# A nanobody against a bacterial CheY-like receiver domain

The nanobody covered a patch of β-strand, neighbouring helices and loops, mostly toward the C-terminal end of its target, a bacterial CheY chemotaxis protein or CheY-like receiver (REC) domain. Every structure and binding effect described here was computed, and none was measured.

Target sequence: MKKKLNCILLVDDDDDCNFFHKRLFKQMDCVEKVEIATDGQEALDFLISTNDGKHPQPQIILLDINMPVMNGWEFLDEYEKLEASQKAEILLVMLTTSLNPDDRERAKSHSSVGYFQNKLLQEEQFLELLKVHFPDYF

Starting nanobody: ELQLVESGGGLVQAGGSLTVSCAASGFTFDGEVMHWSRQAPGKERELVATIYKNGSTRYADTVKGRFTISRDNAKNTLYLQMNSLKPEDTAMYYCARIDPFEPFGIYWGQGTQVTVSG

Structure prediction before any mutation:
């Protein structure tokens, strides 16, 4: 990549998963900063926060659906209410098992969700998504 | 079974126009990200044009202002309208889609050859 992303937000309470993804992104040299939120409320607080009148606006969010406090579905409901300046370019929902048909239909109703991927990310798969969504960075 | 089949390639004179098409079978377009890529002899495959879930589009700098990506959901068909063609546009053109629910991501067609003479 000739240019790095500024920020990826991981929304996941699993320390091992967060360690794996941080290591993957460092190996790929694809992003300047990885932020972690361990529940949906912490993620929302980060997204709505301001520094010098600007939101952090991570370019990518990786969201685990099965979290304590505020699960990923509850997070998505609140996330869709946010302003465009508070939202990422891409939101990936990370799954440990295949979605059942009802959850697939629920997921399709959330216009802010770009992709559903098995946990953990594969480098080749993620690289292709980067090329499609951030072509000017290659 | 899921298939992407490109068509409409051929020989065209420099400065001319051509539309290539990609017909999908085995699925209905439903907000998937789709794109056209091309591969010239001895070169790596490059992304040419993308249409995103919300209908927005993006183009490689080498084709901006000349190429237009569009889709017709009723016909399950993706299009690439190519105007002001140059010899350097000569390549095999591939249609692709990113399935939001598959772990491998991107699925390719077989390609259609576009040759620009002059």
């Amino acid at each position: 990549m000739k240019k790095k992303l500024n920020c990826i937000l991981l929304v996941d309470d699993d320390d091992d998963c967060n360690f794996f993804h941080k290591r993957l992104f460092k190996q790929m040299d694809c992003v300047e900063k990885v932020e972690i939120a361990t529940d949906g409320q912490e993620a929302l607080d980060f997204l709505i926060s301001t520094n010098d009148g600007k939101h952090p606006q991570p370019q990518i969010i990786l969201l685990d659906i099965n979290m304590p406090v505020m699960n990923g579905w509850e997070f998505l409901d609140e996330y869709e209410k946010l302003e465009a300046s508070q939202k990422a370019e891409i939101l990936l929902v990370m799954l440990t098992t295949s979605l059942n048909p009802d959850d697939r239909e629920r997921a399709k109703s959330h216009s802010s969700v770009g992709y559903f991927q098995n946990k953990l990310l594969q480098e080749e798969q993620f690289l292709e998504l980067l090329k499609v969504h951030f072509p000017d960075y290659f | 079974e899921l298939q992407l089949v490109e068509s409409g390639g051929g020989l065209v004179q420099a400065g001319g126009s051509l539309t290539v098409s990609c017909a999908a079978s085995g699925f209905t377009f439903d907000g998937e990200v789709m794109h056209w890529s091309r591969q010239a002899p001895g070169k790596e495959r490059e992304l040419v044009a993308t249409i995103y879930k919300n209908g927005s589009t993006r183009y490689a700098d080498t084709v901006k202002g000349r190429f237009t990506i569009s889709r017709d959901n009723a016909k399950n068909t993706l299009y690439l309208q190519m105007n002001s063609l140059k010899p350097e546009d000569t390549a095999m053109y591939y249609c692709a889609r990113i399935d939001p629910f598959e772990p491998f991501g991107i699925y390719w067609g077989q390609g259609t050859q576009v040759t620009v003479s002059g």

Numbering runs sequentially along each chain and follows no antibody scheme.

At the start, the binder's CDR3 loop met the target's strand, with I98 against target Y115 and V132, P100 bonded backbone to backbone with target F116, and F101 against target R104, K108 and F116. In CDR2, Y52 and R58 reached the target's V132, H133 and P135. Each mutant was made from and compared with the reference, the best design up to that point.

## 1. V33I, R58K and P103G

Predicted affinity rose with V33I in CDR1, R58K in CDR2 and P103G in CDR3. K58 kept the contact with target P135 and added a hydrogen bond to the H133 backbone. I33 settled against target Y115, which valine had only grazed, and the G103 backbone bonded to target Q117, perhaps helped by glycine's flexibility. Elsewhere, binder K64 gained a salt bridge to target D136, while binder K53 lost its bond to target V113. No swap could be credited alone, and all three were carried forward.

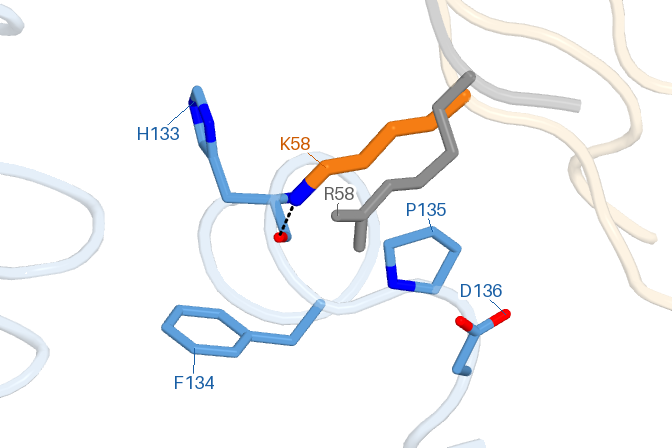
R58K beside target H133, F134, P135 and D136, with the old side chain gray, the new one orange and target residues blue. In every panel, a dashed line is a polar contact in that particular model; the discussion ignores those that don't recur across predictions.

## 2. F101Q

F101Q in CDR3 made predicted affinity fall sharply. The phenyl ring had lain among target R104, A107, K108, V113 and F116, whereas the mutant could not be placed reliably. A polar amide probably made a poor substitute against these nonpolar groups and the hydrocarbon stems of arginine and lysine.

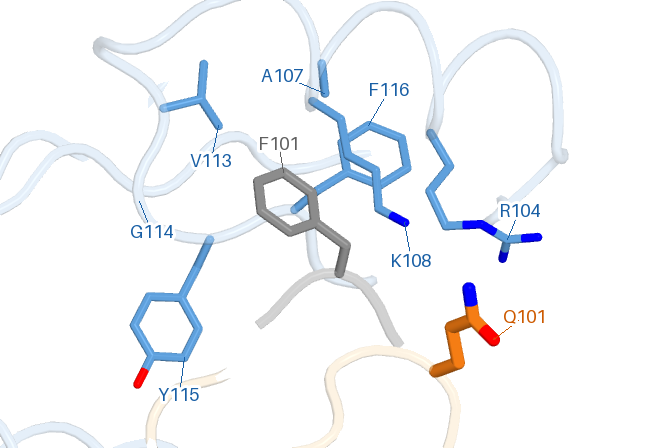
F101Q laid onto the reference pose, with target R104, A107, K108 and V113 through F116.

## 3. E102K and I106V

The CDR3 mutant with E102K and I106V underperformed in silico. E102 had formed a salt bridge with target R104; lysine still touched that arginine but brought a like charge. Binder position 106 only brushed target E128 either way, so the charge reversal was the likelier cause.

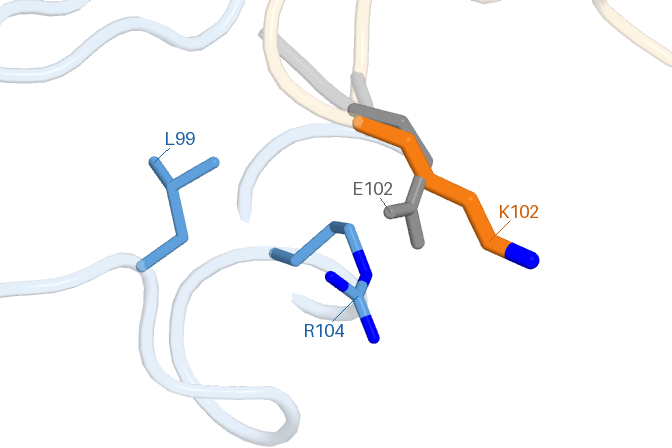
E102K near target L99 and R104.

## 4. K58N, F101V and E102W

Together, K58N, F101V and E102W had a strongly negative predicted effect. They replaced the residues that bonded to target H133, covered the patch around F116 and paired with R104. No dependable pose emerged, and the damage could not be apportioned.

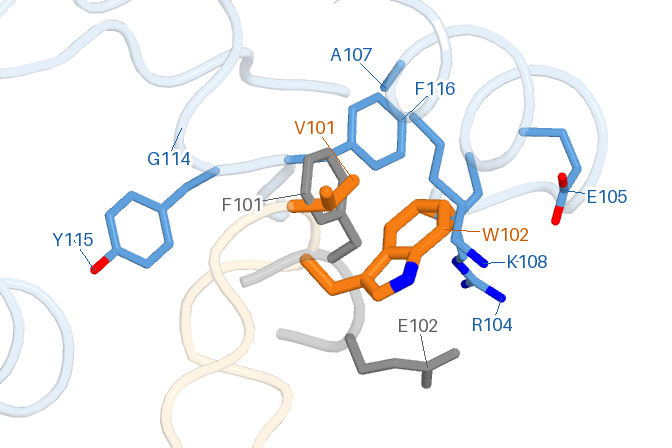
F101V and E102W near target R104, E105, A107, K108 and F116.

## 5. P100L and E102N

With P100L and E102N in CDR3, predicted affinity fell. P100 had rested on target Y115 and made backbone hydrogen bonds to F116 and Q117. The mutant's placement was uncertain, but leucine may have loosened the loop, and neutral asparagine could not reproduce the salt bridge to target R104.

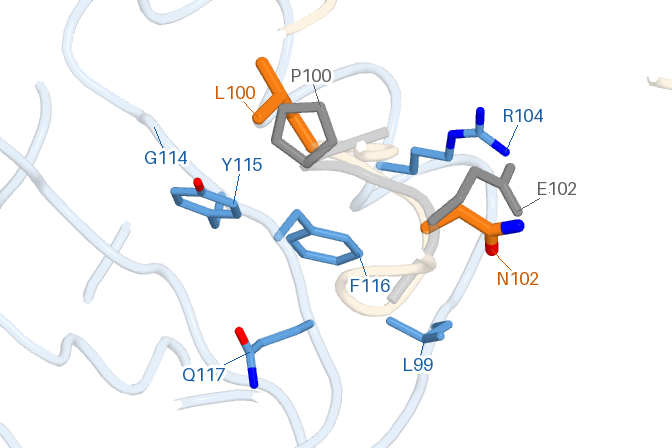
P100L and E102N near target L99, R104 and G114 through Q117.

## 6. F101D

The F101D mutant underperformed by a wide margin in silico. No trustworthy pose replaced the ring's contacts around target A107 and F116. Although target R104 and K108 offered positive charges nearby, the site appeared to need nonpolar bulk more than a short acid.

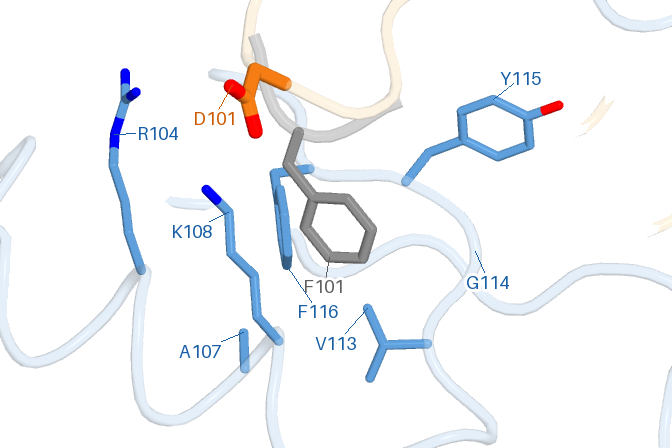
F101D among target R104, A107, K108 and V113 through F116.

## 7. F29I and I98V

F29I in CDR1 and I98V in CDR3 raised predicted affinity greatly. Binder position 29 had no persistent target contact before or after. In the reference, I98 had leaned on target V132, whereas the smaller valine met both Y115 and V132, suggesting a closer fit. Binder L47, Y52 and D61 gained contacts with target K131, V132 and K2, respectively, although I33's packing and K64's salt bridge were lost. Both swaps entered the reference, their separate contributions unknown.

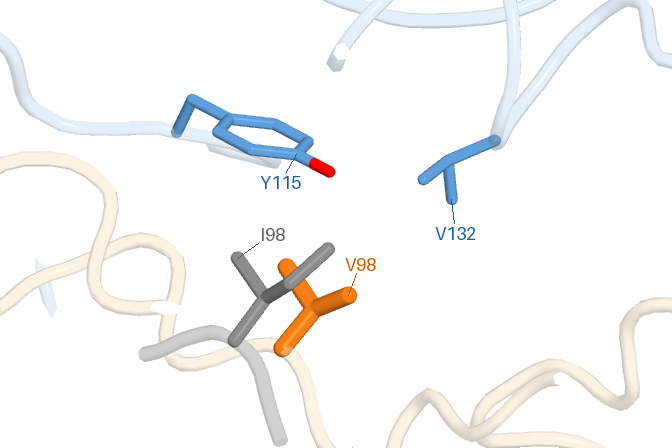
I98V beside target Y115 and V132.

## 8. H35W, P100Y and F104K

The predicted effect of H35W in CDR1 with P100Y and F104K in CDR3 was severely negative. The binder shifted, and W35 gained contacts with target E128 and V132. However, Y100 lacked proline's backbone bonds to the target strand, and binder T50 and K58 lost their hydrogen bonds. Binder F104 had covered target Y115, Q117, Q125 and L129, where lysine made only a backbone bond to Q125. The gains apparently did not offset these losses.

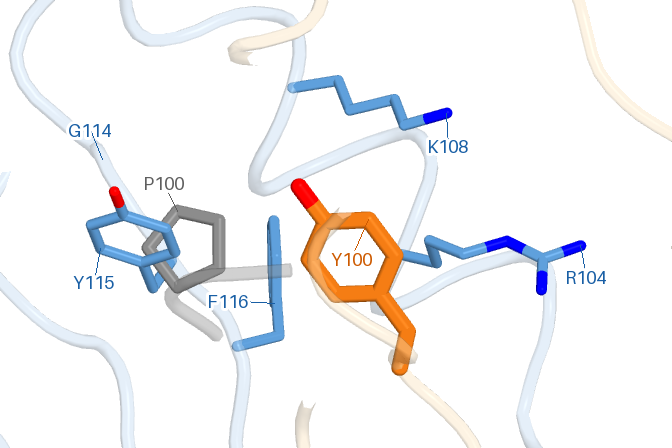
P100Y with the old binder laid onto the new pose, near target R104, K108 and G114 through F116.

## 9. P100E

P100E alone lowered predicted affinity. Glutamate preserved the contact with target Y115 and the backbone bond to F116, and it also touched G114, but the bond to Q117 disappeared. Proline's ring may have held the loop in a shape that allowed both bonds.

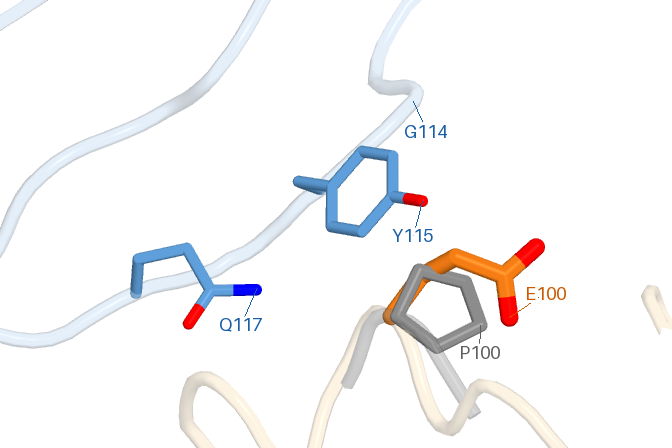
P100E beside target G114, Y115 and Q117.

## 10. V98F and E102S

Combining V98F and E102S brought a steep fall in predicted affinity. The mutant had no reliable pose. E102 only skimmed target R104 in this reference, so the more plausible cause was a large ring crowding the space that valine had filled against target Y115 and V132.

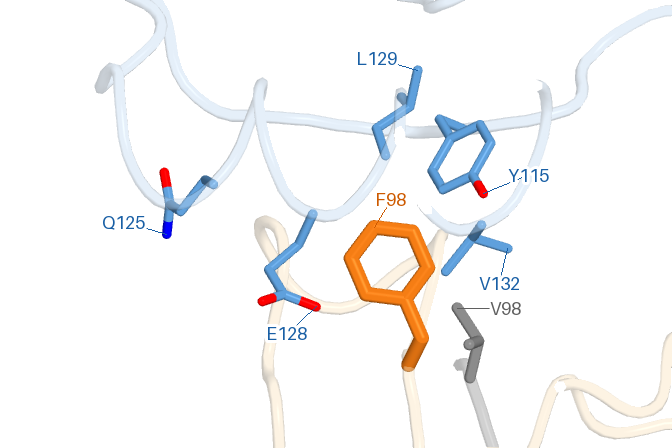
V98F near target Y115, Q125, E128, L129 and V132.

## 11. F104R

On its own, F104R had a large negative predicted effect. The binder's phenylalanine had spanned the target's strand at Y115 and Q117 and its helix at Q125 and L129. The mutant could not be positioned with confidence, possibly because burying a charge there was costly.

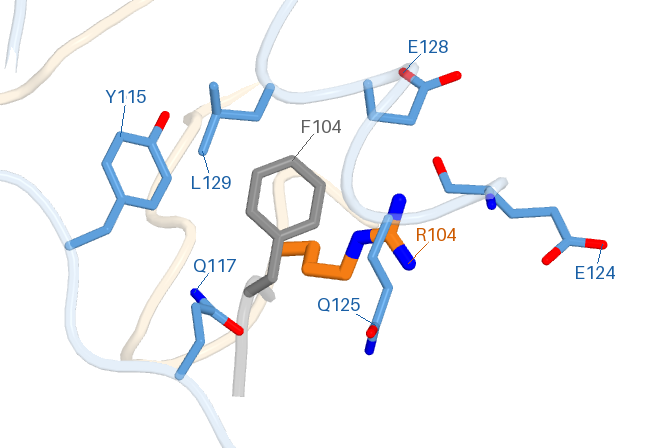
F104R laid onto the reference pose, with target Y115, Q117, E124, Q125, E128 and L129.

## 12. T50F, Y52T and F101R

A mutant carrying T50F, Y52T and F101R underperformed heavily in silico, and its pose remained unresolved. In CDR2, T50 and Y52 had both hydrogen-bonded to the backbone of target V132. Disturbing those bonds could have contributed, as could placing arginine near target R104 and K108.

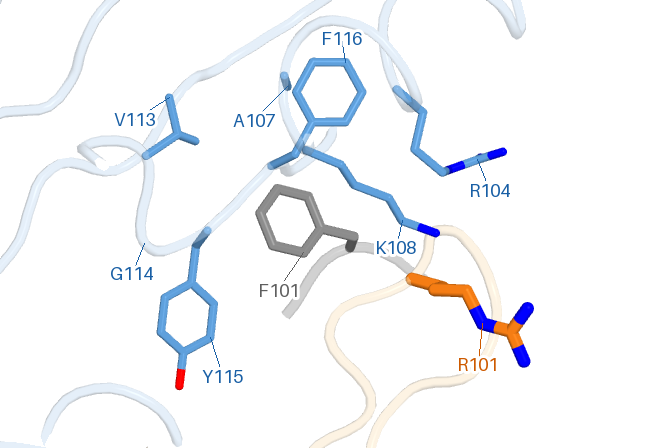
F101R laid onto the reference pose, with target R104, A107, K108 and V113 through F116.

## 13. P100E and F101Y

Predicted affinity dropped markedly with P100E and F101Y. E100 again lacked the bond to target Q117, while Y101 kept target R104, K108 and F116 but lost A107 and V113. Binder T50 and D61 also lost contacts. Since P100E alone had cost less, tyrosine's hydroxyl seemed poorly accommodated, at least in this combination.

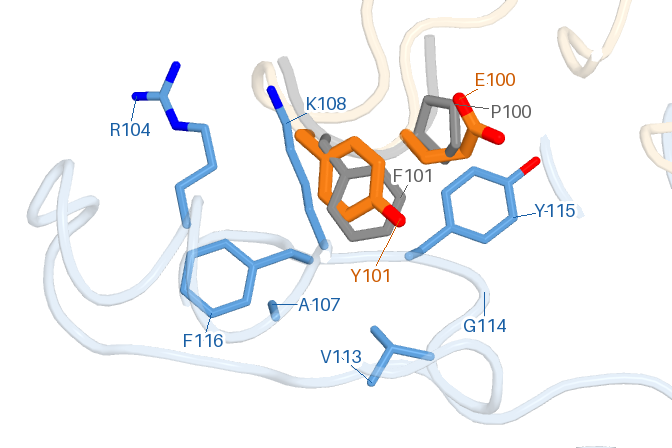
F101Y and P100E near target R104, A107, K108 and V113 through F116.

## 14. I33F, Y59G and I106A

I33F, Y59G and I106A, one in each CDR, gave a strongly negative predicted effect. I33 and Y59 had made only glancing contacts, while I106 had rested on target E128. Without a credible pose, crowding at position 33, flexibility at 59 and lost packing at 106 all remained possible explanations.

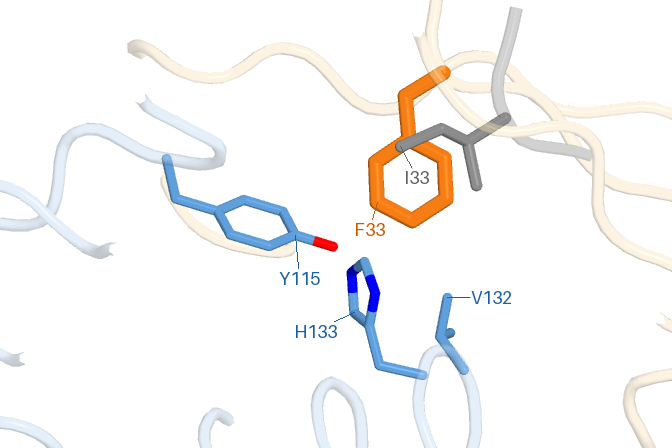
I33F near target Y115, V132 and H133.

## 15. I33D

After the single swap I33D, predicted affinity fell far below that of the reference. Isoleucine had sat lightly against target Y115, V132 and H133, and the mutant found no convincing pose. Such faint contacts hardly explained the loss, although a charge may have been unwelcome beside this largely nonpolar patch.

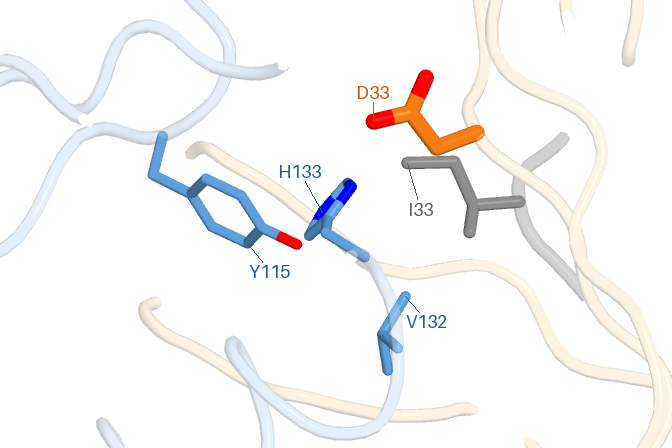
I33D near target Y115, V132 and H133.

## 16. N54D

The CDR2 mutant N54D outperformed the reference in silico and replaced it. Neither asparagine nor aspartate touched the target consistently, so direct contacts did not account for the gain.

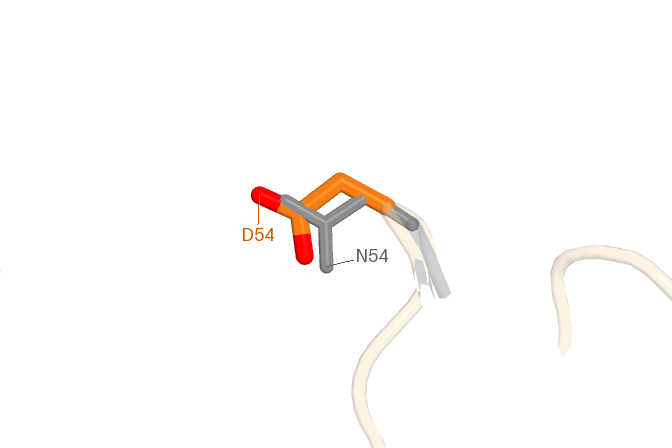
N54D, with no target residue close enough to be drawn.

## 17. Y52M, F101I and F104H

Y52M, F101I and F104H together caused a large fall in predicted affinity. M52 retained target H133 but lost both packing and hydrogen bonding at V132. I101 no longer reached target A107, V113 or G114, and H104 engaged only target Q125. Binder P100 also lost its bond to target Q117. Each replacement seemed to cover less of the target than the original ring.

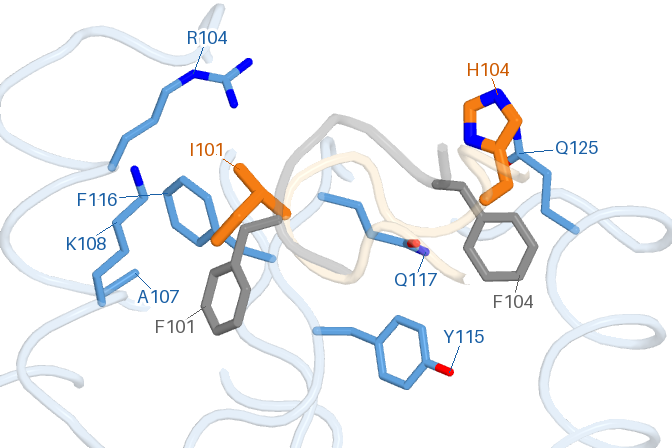
F101I and F104H near target R104, A107, K108, Y115, F116, Q117 and Q125.

## The final design and what the target favored

The best design was mutant 16, which carried F29I, V33I, N54D, R58K, I98V and P103G and far outperformed the starting nanobody in silico.

Final sequence: ELQLVESGGGLVQAGGSLTVSCAASGFTIDGEIMHWSRQAPGKERELVATIYKDGSTKYADTVKGRFTISRDNAKNTLYLQMNSLKPEDTAMYYCARVDPFEGFGIYWGQGTQVTVSG

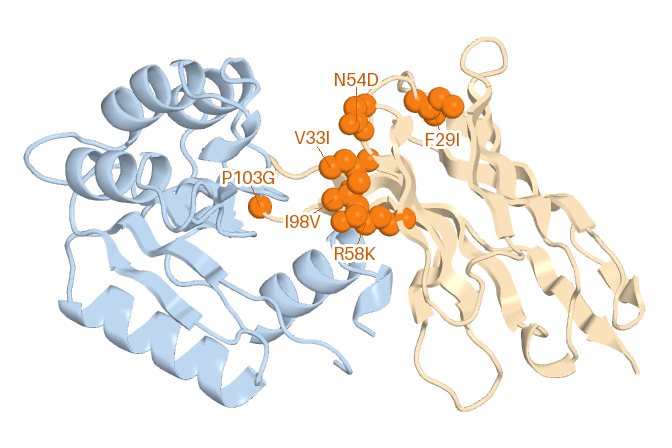
The whole final complex, with the target pale blue, the binder pale orange and side chains that differ from the start as orange spheres.

The predictions favored a CDR3 loop with a phenylalanine on either side of the target's strand: F101 toward target A107 and F116, and F104 toward target Y115 and L129. Proline suited binder position 100, where the backbone bonded to that strand. Compact nonpolar residues appeared to suit positions 33 and 98, as did an acid at 102 facing target R104.

In CDR2, the favored design offered hydrogen-bond donors to the target's backbone, from T50 and Y52 to V132 and from K58 to H133, with aspartate preferred at binder position 54. The framework added L47 against target V132 and a salt bridge from D61 to target K2.

The predictions argued most clearly against polar or charged replacements for binder F101, arginine at 104, and acids at 33 or 100. Large rings at 33 or 98 and a positive charge at 102 also looked unfavorable, although these were tested only alongside other swaps.